Fitting a nanobody to a Puccinia protein

The surface this nanobody covers consists mainly of strands and adjoining loops, with hydrophobic patches bordered by charged side chains. It belongs to a Puccinia protein containing an NADH:ubiquinone oxidoreductase intermediate-associated protein 30 domain. Every structure and binding change here is a computer prediction, not an observation.

Target: MIVTHPGLCLFLFSIQLASLAPASLDIRRSNAPVVDDGQAENQDRAGTIKPFLVIFGSANRAWNTENWTEVSDTVRGGQSKAMLKYLDRSDRTAGVSLEGMLDTKTLGGAGFASQVYRHPISLPMADRYSAFFLEVEPVEEGHQGLVRTFTFGARDRPLGSPNESALTYQFDFQLPALVTVQRDSASTKLDQLVRISIPFNKLVPTFRGRPKSDEKPFDPHQITQISFMARSFFNHQSGPFLLNIRRLGLE

Starting nanobody: QVQLQESGGGLVQAGESLRLSCAASGGTSSLYSMGWFRQAPGKEREFVASINLKSGGAYAMDFVKGRFTISRDNSKNTLYLQMNSLKPEDTAVYYCAASLSRYIDVYEGGYNYWGQGTQVTVSS

Structure prediction before any mutation:
Amino acid sequence: MIVTHPGLCLFLFSIQLASLAPASLDIRRSNAPVVDDGQAENQDRAGTIKPFLVIFGSANRAWNTENWTEVSDTVRGGQSKAMLKYLDRSDRTAGVSLEGMLDTKTLGGAGFASQVYRHPISLPMADRYSAFFLEVEPVEEGHQGLVRTFTFGARDRPLGSPNESALTYQFDFQLPALVTVQRDSASTKLDQLVRISIPFNKLVPTFRGRPKSDEKPFDPHQITQISFMARSFFNHQSGPFLLNIRRLGLE
Amino acid sequence: QVQLQESGGGLVQAGESLRLSCAASGGTSSLYSMGWFRQAPGKEREFVASINLKSGGAYAMDFVKGRFTISRDNSKNTLYLQMNSLKPEDTAVYYCAASLSRYIDVYEGGYNYWGQGTQVTVSS
């Protein structure tokens, strides 16, 4: 018997089917907690291996761009756009790109565009972790000085309708630039990736674009939304943007 | 085991230059990266620049573009930060950091070893 109720976090994850199905498969993957044993990649000062969990970007938890939806300033008559694309359609572990255009002319200096994942992710072991991490490509020559700051967002409570305003925990991050070409021409893109660590306690609760003080801490056990956003910060940045993401996870 | 010692800080006027040094000792062959963070009064520690010690790739934040250059001298296990065209907003304690992780991390939690810091003060 197959149970397809939204928001139901039962052990139906034990029936992780081999075949991929339409967007509803993310509910089944959201109900299948995965502890990714990447401990060999991270060590603390005493050499102790730190655990981590991949949410998107491993073979077992692949990106699926069909499960992401654009949310942009077009709802207010703006012109900003954001797409989420596979970096390599033949290798889903290569990651995704958030790309688009941040327009500030139409709304007088305001602008935003995002891609939003609005499916529950149940992580009963999430108290073992203290941060999100992103693995991203650094800024390439030619994109420097355009859009360099991106906003990660997460929600930890269900909302009613998709258009209803809700509390979102946000973290702004700026991409570093690769300023010296690696001398080893055999180096891979993996050797050039940059890690963005996003501690749960550094997430800023926001409502309608404004910080809210006195909110509860972010609860990573039941994530209801994840977003990647480019925004103008009132004319501070505009134009084309590109954010290439290999993995999103917990650490 | 690994020890990091910064030097080269001081008081300068806007537009002048400084070169920071970070000497690394003890078990340094296990390190994957070294870099610089800074912390201004009342602010969080922020990433400035780093080098992948295995590949030689260097990374820097945009606020130092064209002004700061990170480099190393492998024969002396020394990391440098050349800081040109200094501005008052560059005033901070600058920290050398080193990581066992194979990724460059722009967050301080990704670094295993830290120096004690060196003060840079830029007067207007």

Numbering is sequential along each chain, not by an antibody scheme. Initially, the binder's CDR2 loop and nearby framework pair backbones with target A177 and V179, while its CDR3 loop pairs with target R195. Each candidate carries binder replacements and is compared with the template, the best design so far.

1. Problem: What do G57→R in CDR2 and R102→D in CDR3 do? Solution: The pair is predicted to be deleterious. R57 leans on target L178, which glycine only grazed, while D102 loses arginine's faint contact with target E41. The binder shifts, and its Y59 loses a hydrogen bond to the target's Q192 backbone.

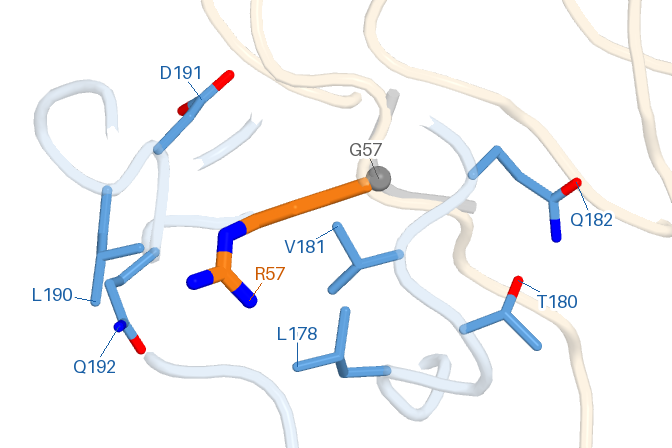
G57→R near target L178 and T180, with the old side chain gray, the new one orange and target residues blue. Only one of the repeated predictions is pictured each time, with dashes for its possible hydrogen bonds; the text follows the consensus of the predictions, so the two can differ.

2. Problem: How do Y59→S in CDR2 and D105→H in CDR3 fare? Solution: This candidate is predicted to bind much more weakly. Tyrosine covered target P138, L178, Q192 and V194, but little serine reaches only L178. Histidine drops aspartate's hydrogen bond to target S197. Either loss could matter.

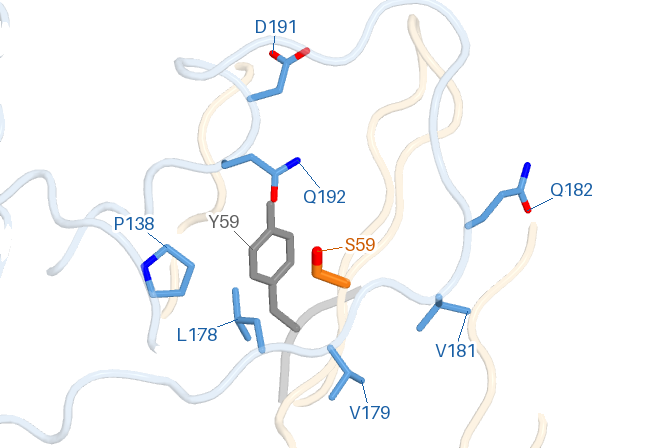
Y59→S near target P138, L178 and Q192.

3. Problem: What follows from D105→I and V106→R in CDR3? Solution: The result is a far poorer predicted binder. It cannot be placed reliably, so its contacts are unknown. Plausibly, isoleucine suits target R195 less than an acid does, and arginine fits badly in valine's hydrophobic site between target P176 and I196.

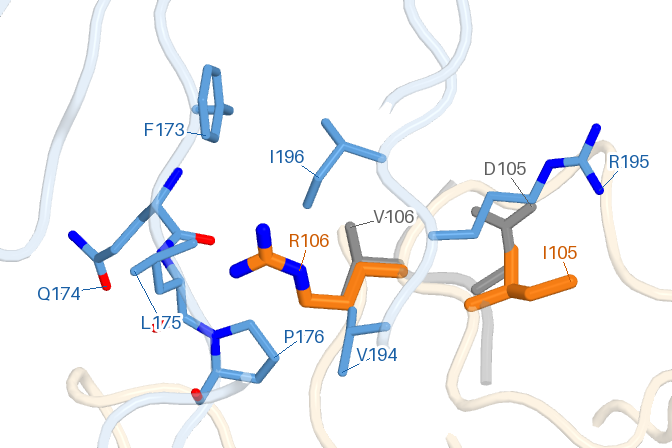
V106→R and D105→I laid onto the template's pose, near target P176, R195 and I196.

4. Problem: Do N52→S and S55→G in CDR2 matter? Solution: Together they are predicted to be roughly neutral. The original side chains only brushed the target, near D191 and Q182 respectively, and their replacements make no lasting contact. Gains and losses elsewhere may cancel. The template stays.

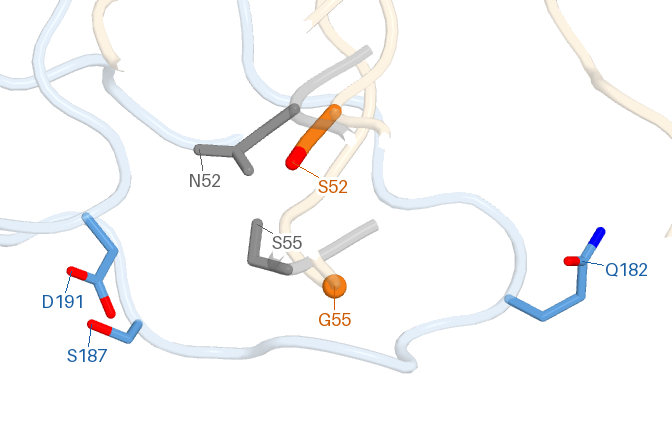
S55→G and N52→S near target Q182, S187 and D191.

5. Problem: What about Y103→F with D105→G in CDR3? Solution: The combination is predicted to be strongly deleterious. F103 touches more of the target, including E135 and R195, but lacks the hydroxyl for a hydrogen bond to R246. Glycine gives up the bond to target S197 and most contact with R195. Wider packing apparently cannot replace polar bonds.

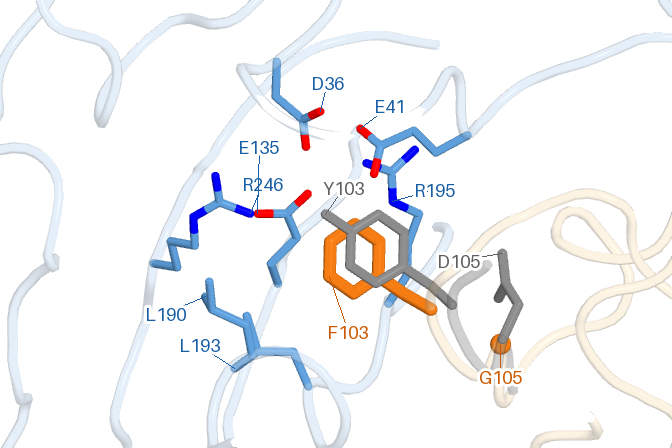
Y103→F and D105→G near target E135, R195 and R246.

6. Problem: And Y103→Q alone? Solution: Binding is predicted to be weaker. Glutamine hydrogen-bonds to target E135 and R195, but tyrosine's contact with L193 and bond to R246 disappear as the binder shifts. The aromatic ring may be worth more than the new bonds.

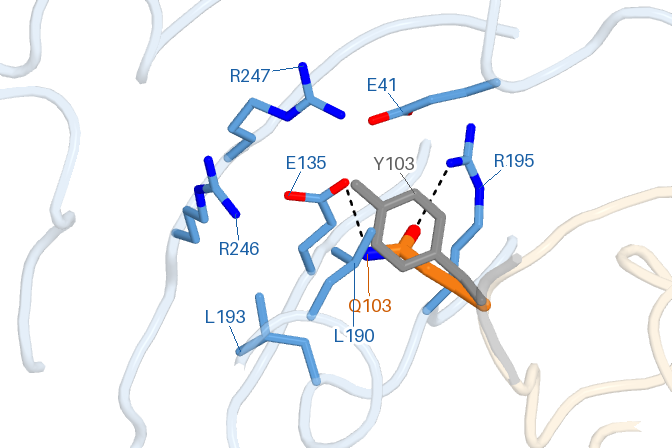
Y103→Q near target E135, L193, R195 and R246.

7. Problem: What does G57→T do by itself in CDR2? Solution: It makes a poorer predicted binder. Threonine skims target L178 and T180 just as glycine did, so contacts offer no explanation. Perhaps the loop needs glycine's backbone freedom.

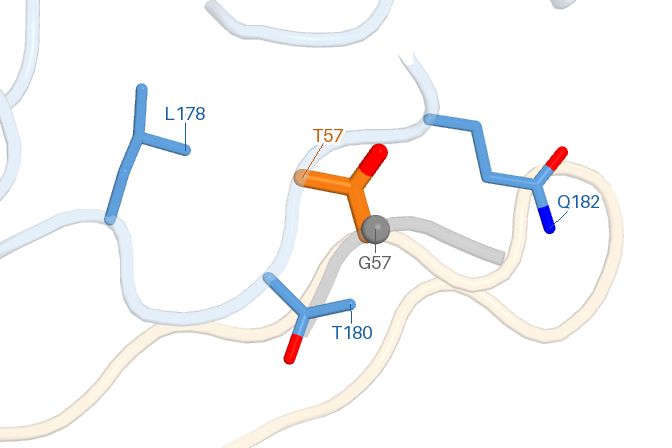
G57→T near target L178 and T180.

8. Problem: What does A58→V do next door? Solution: This replacement is predicted to be beneficial. Valine keeps the backbone hydrogen bond to target V179 and adds side-chain contact with V179 and T180. Its branched shape favors strands, which probably suits this pairing. The candidate becomes the template.

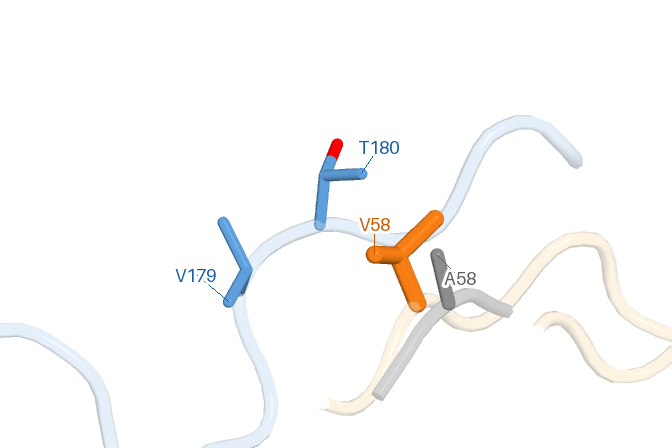
A58→V beside target V179 and T180.

9. Problem: How do L100→Y and Y107→F in CDR3 perform? Solution: Much weaker binding is predicted. Leucine hardly met the target, whereas Y100 presses against R45, A46 and T48. F107 stays on target F171, trading I196 for S197 and P199. These added contacts do not explain the decline.

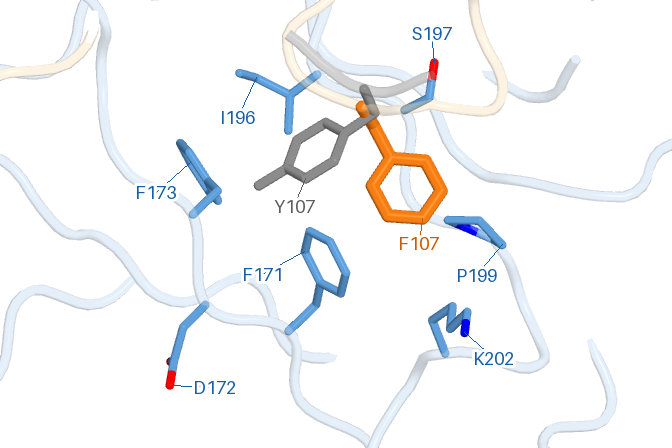
Y107→F near target F171, I196, S197 and P199.

10. Problem: What if Y107→F comes with Y113→N, also in CDR3? Solution: This candidate is predicted to bind more tightly and becomes the template. F107 retains target F171, and N113 abandons tyrosine's glancing contact with R45. The binder resettles, its N52 hydrogen-bonding to target Q192. Neither replacement is isolated, but the contrast casts suspicion on L100→Y in candidate 9.

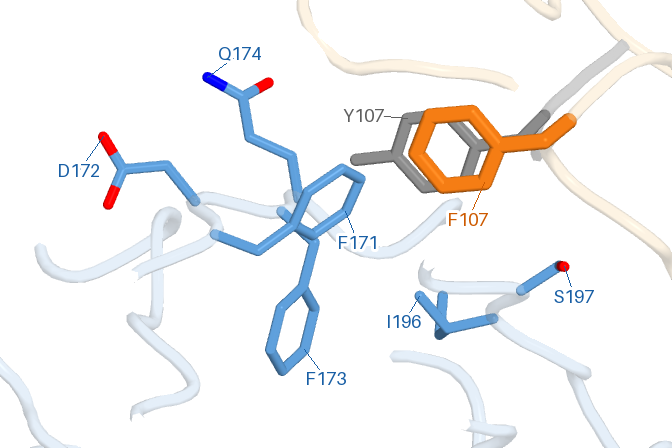
Y107→F near target F171, F173 and I196.

11. Problem: What comes of I104→S and N112→D in CDR3? Solution: The pair is predicted to be highly deleterious, and no trustworthy complex emerges. Isoleucine lay against target Q192 and V194 while pairing backbones with L193 and R195; asparagine touched A46. Serine may be too small and polar to anchor that strand, though aspartate could also contribute.

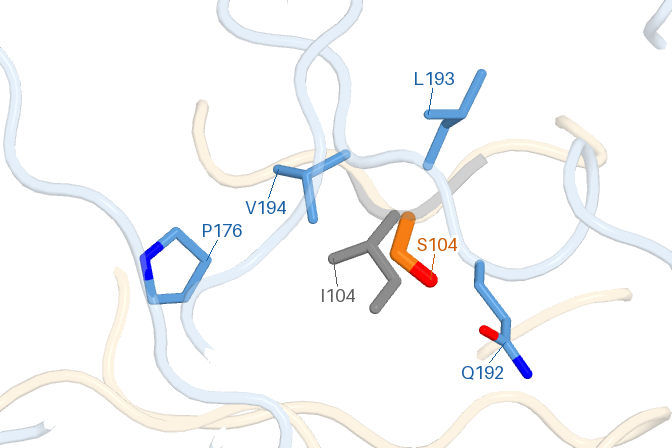
I104→S near target Q192, L193 and V194.

12. Problem: How about V58→T in CDR2 with G109→F in CDR3? Solution: This is a much poorer predicted binder. Threonine keeps the backbone bond to target V179 but loses the one the template makes to T180. F109 reaches target S197, P199 and K202, where glycine made no stable contact. Its bulk may cause the accompanying shift.

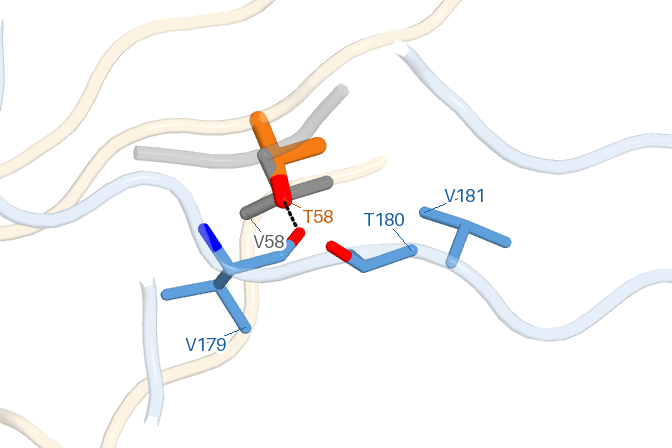
V58→T beside target V179 and T180.

13. Problem: What happens with G56→S in CDR2 and Y111→N in CDR3? Solution: The candidate is predicted to bind far more weakly. Serine, like glycine, merely grazes the target around T180. Tyrosine brushed target A46, but N111 hydrogen-bonds to R45, and binder D105 loses the salt bridge it makes to that arginine in the template. The two may compete.

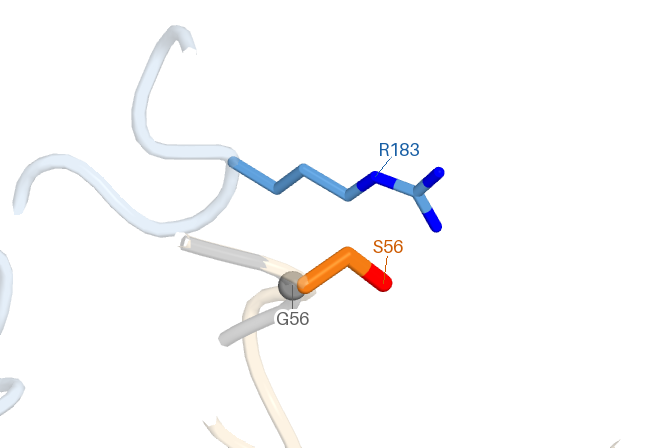
G56→S near target R183.

14. Problem: What is the effect of D105→Q alone? Solution: It is predicted to be severely deleterious. Aspartate forms salt bridges with target R45 and R195; uncharged glutamine loses them, and binder V106 loses its backbone bond to R195. A need for negative charge here would also fit candidates 2, 3 and 5.

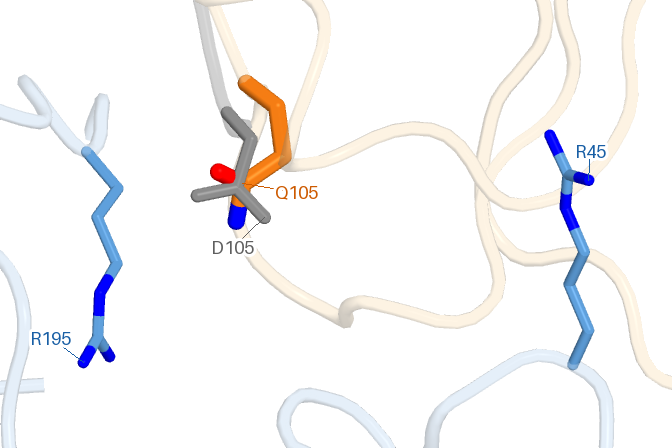
D105→Q near target R45 and R195.

15. Problem: What do S55→H in CDR2 and F107→M in CDR3 bring? Solution: They give a better predicted binder, which becomes the template. Histidine rests against target L190 and hydrogen-bonds to Q192, where serine offered little contact. Flexible methionine keeps target F171 and adds S197. Either or both may help.

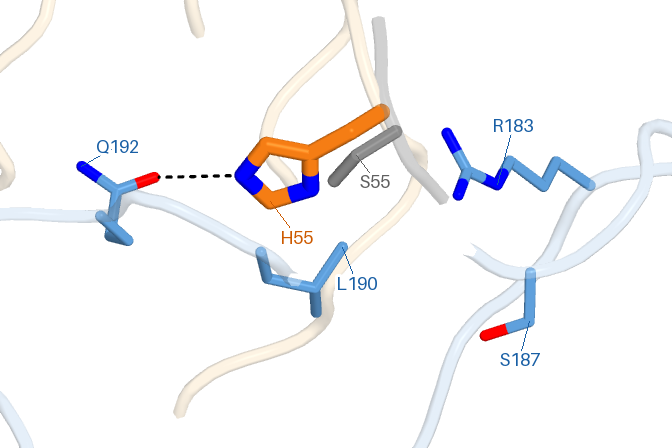
S55→H near target S187, L190 and Q192.

16. Problem: How do G57→L in CDR2 and I104→T in CDR3 turn out? Solution: Far weaker binding is predicted. Leucine settles against target L178, S187 and Q192, while binder N52 and H55 lose their bonds to Q192, perhaps through crowding. Threonine keeps target V194 but loses isoleucine's contact with Q192 and backbone bond to L193.

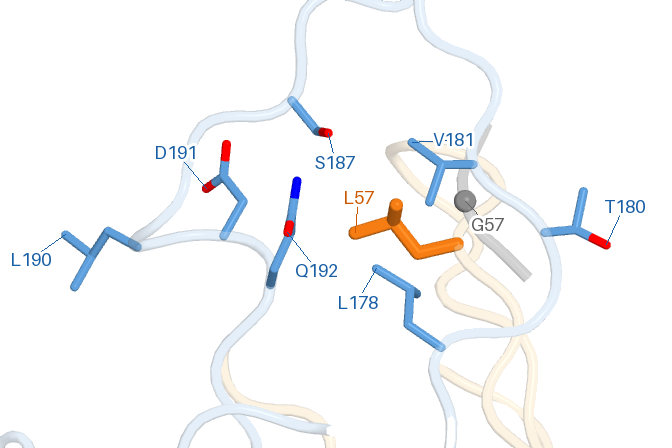
G57→L near target L178, S187 and Q192.

The best design is candidate 15, carrying S55→H, A58→V, Y107→M and Y113→N. It is predicted to bind much more tightly than the starting nanobody, with a confidently modelled interface.

Final nanobody: QVQLQESGGGLVQAGESLRLSCAASGGTSSLYSMGWFRQAPGKEREFVASINLKHGGVYAMDFVKGRFTISRDNSKNTLYLQMNSLKPEDTAVYYCAASLSRYIDVMEGGYNNWGQGTQVTVSS

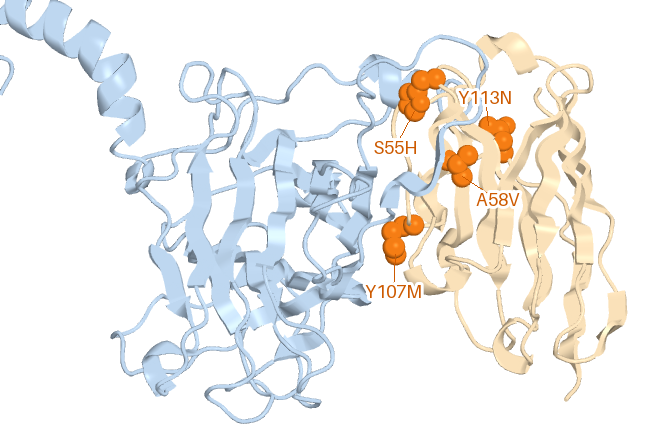
The final complex, with the target pale blue, the binder pale orange and side chains that differ from the start as orange spheres.

For this target, the predictions favor backbone pairing along A177–T180 and L193–R195, supported by hydrophobic binder side chains: valine at 58, isoleucine at 104 and valine at 106. They favor aspartate at binder 105, facing target R45 and R195, and tyrosines at 59 and 103, covering target L178 and L193 respectively. Histidine at 55 and methionine at 107 are favored as a pair, beside target Q192 and F171. In the framework, binder E44 and D62 keep salt bridges to target K202 and R148, although neither was varied.

The predictions argue against removing the charge at binder 105 or replacing glycine at 57. Less certainly, since they were tried only in pairs, they disfavor small polar residues at 104 and bulky rings at 100 or 109.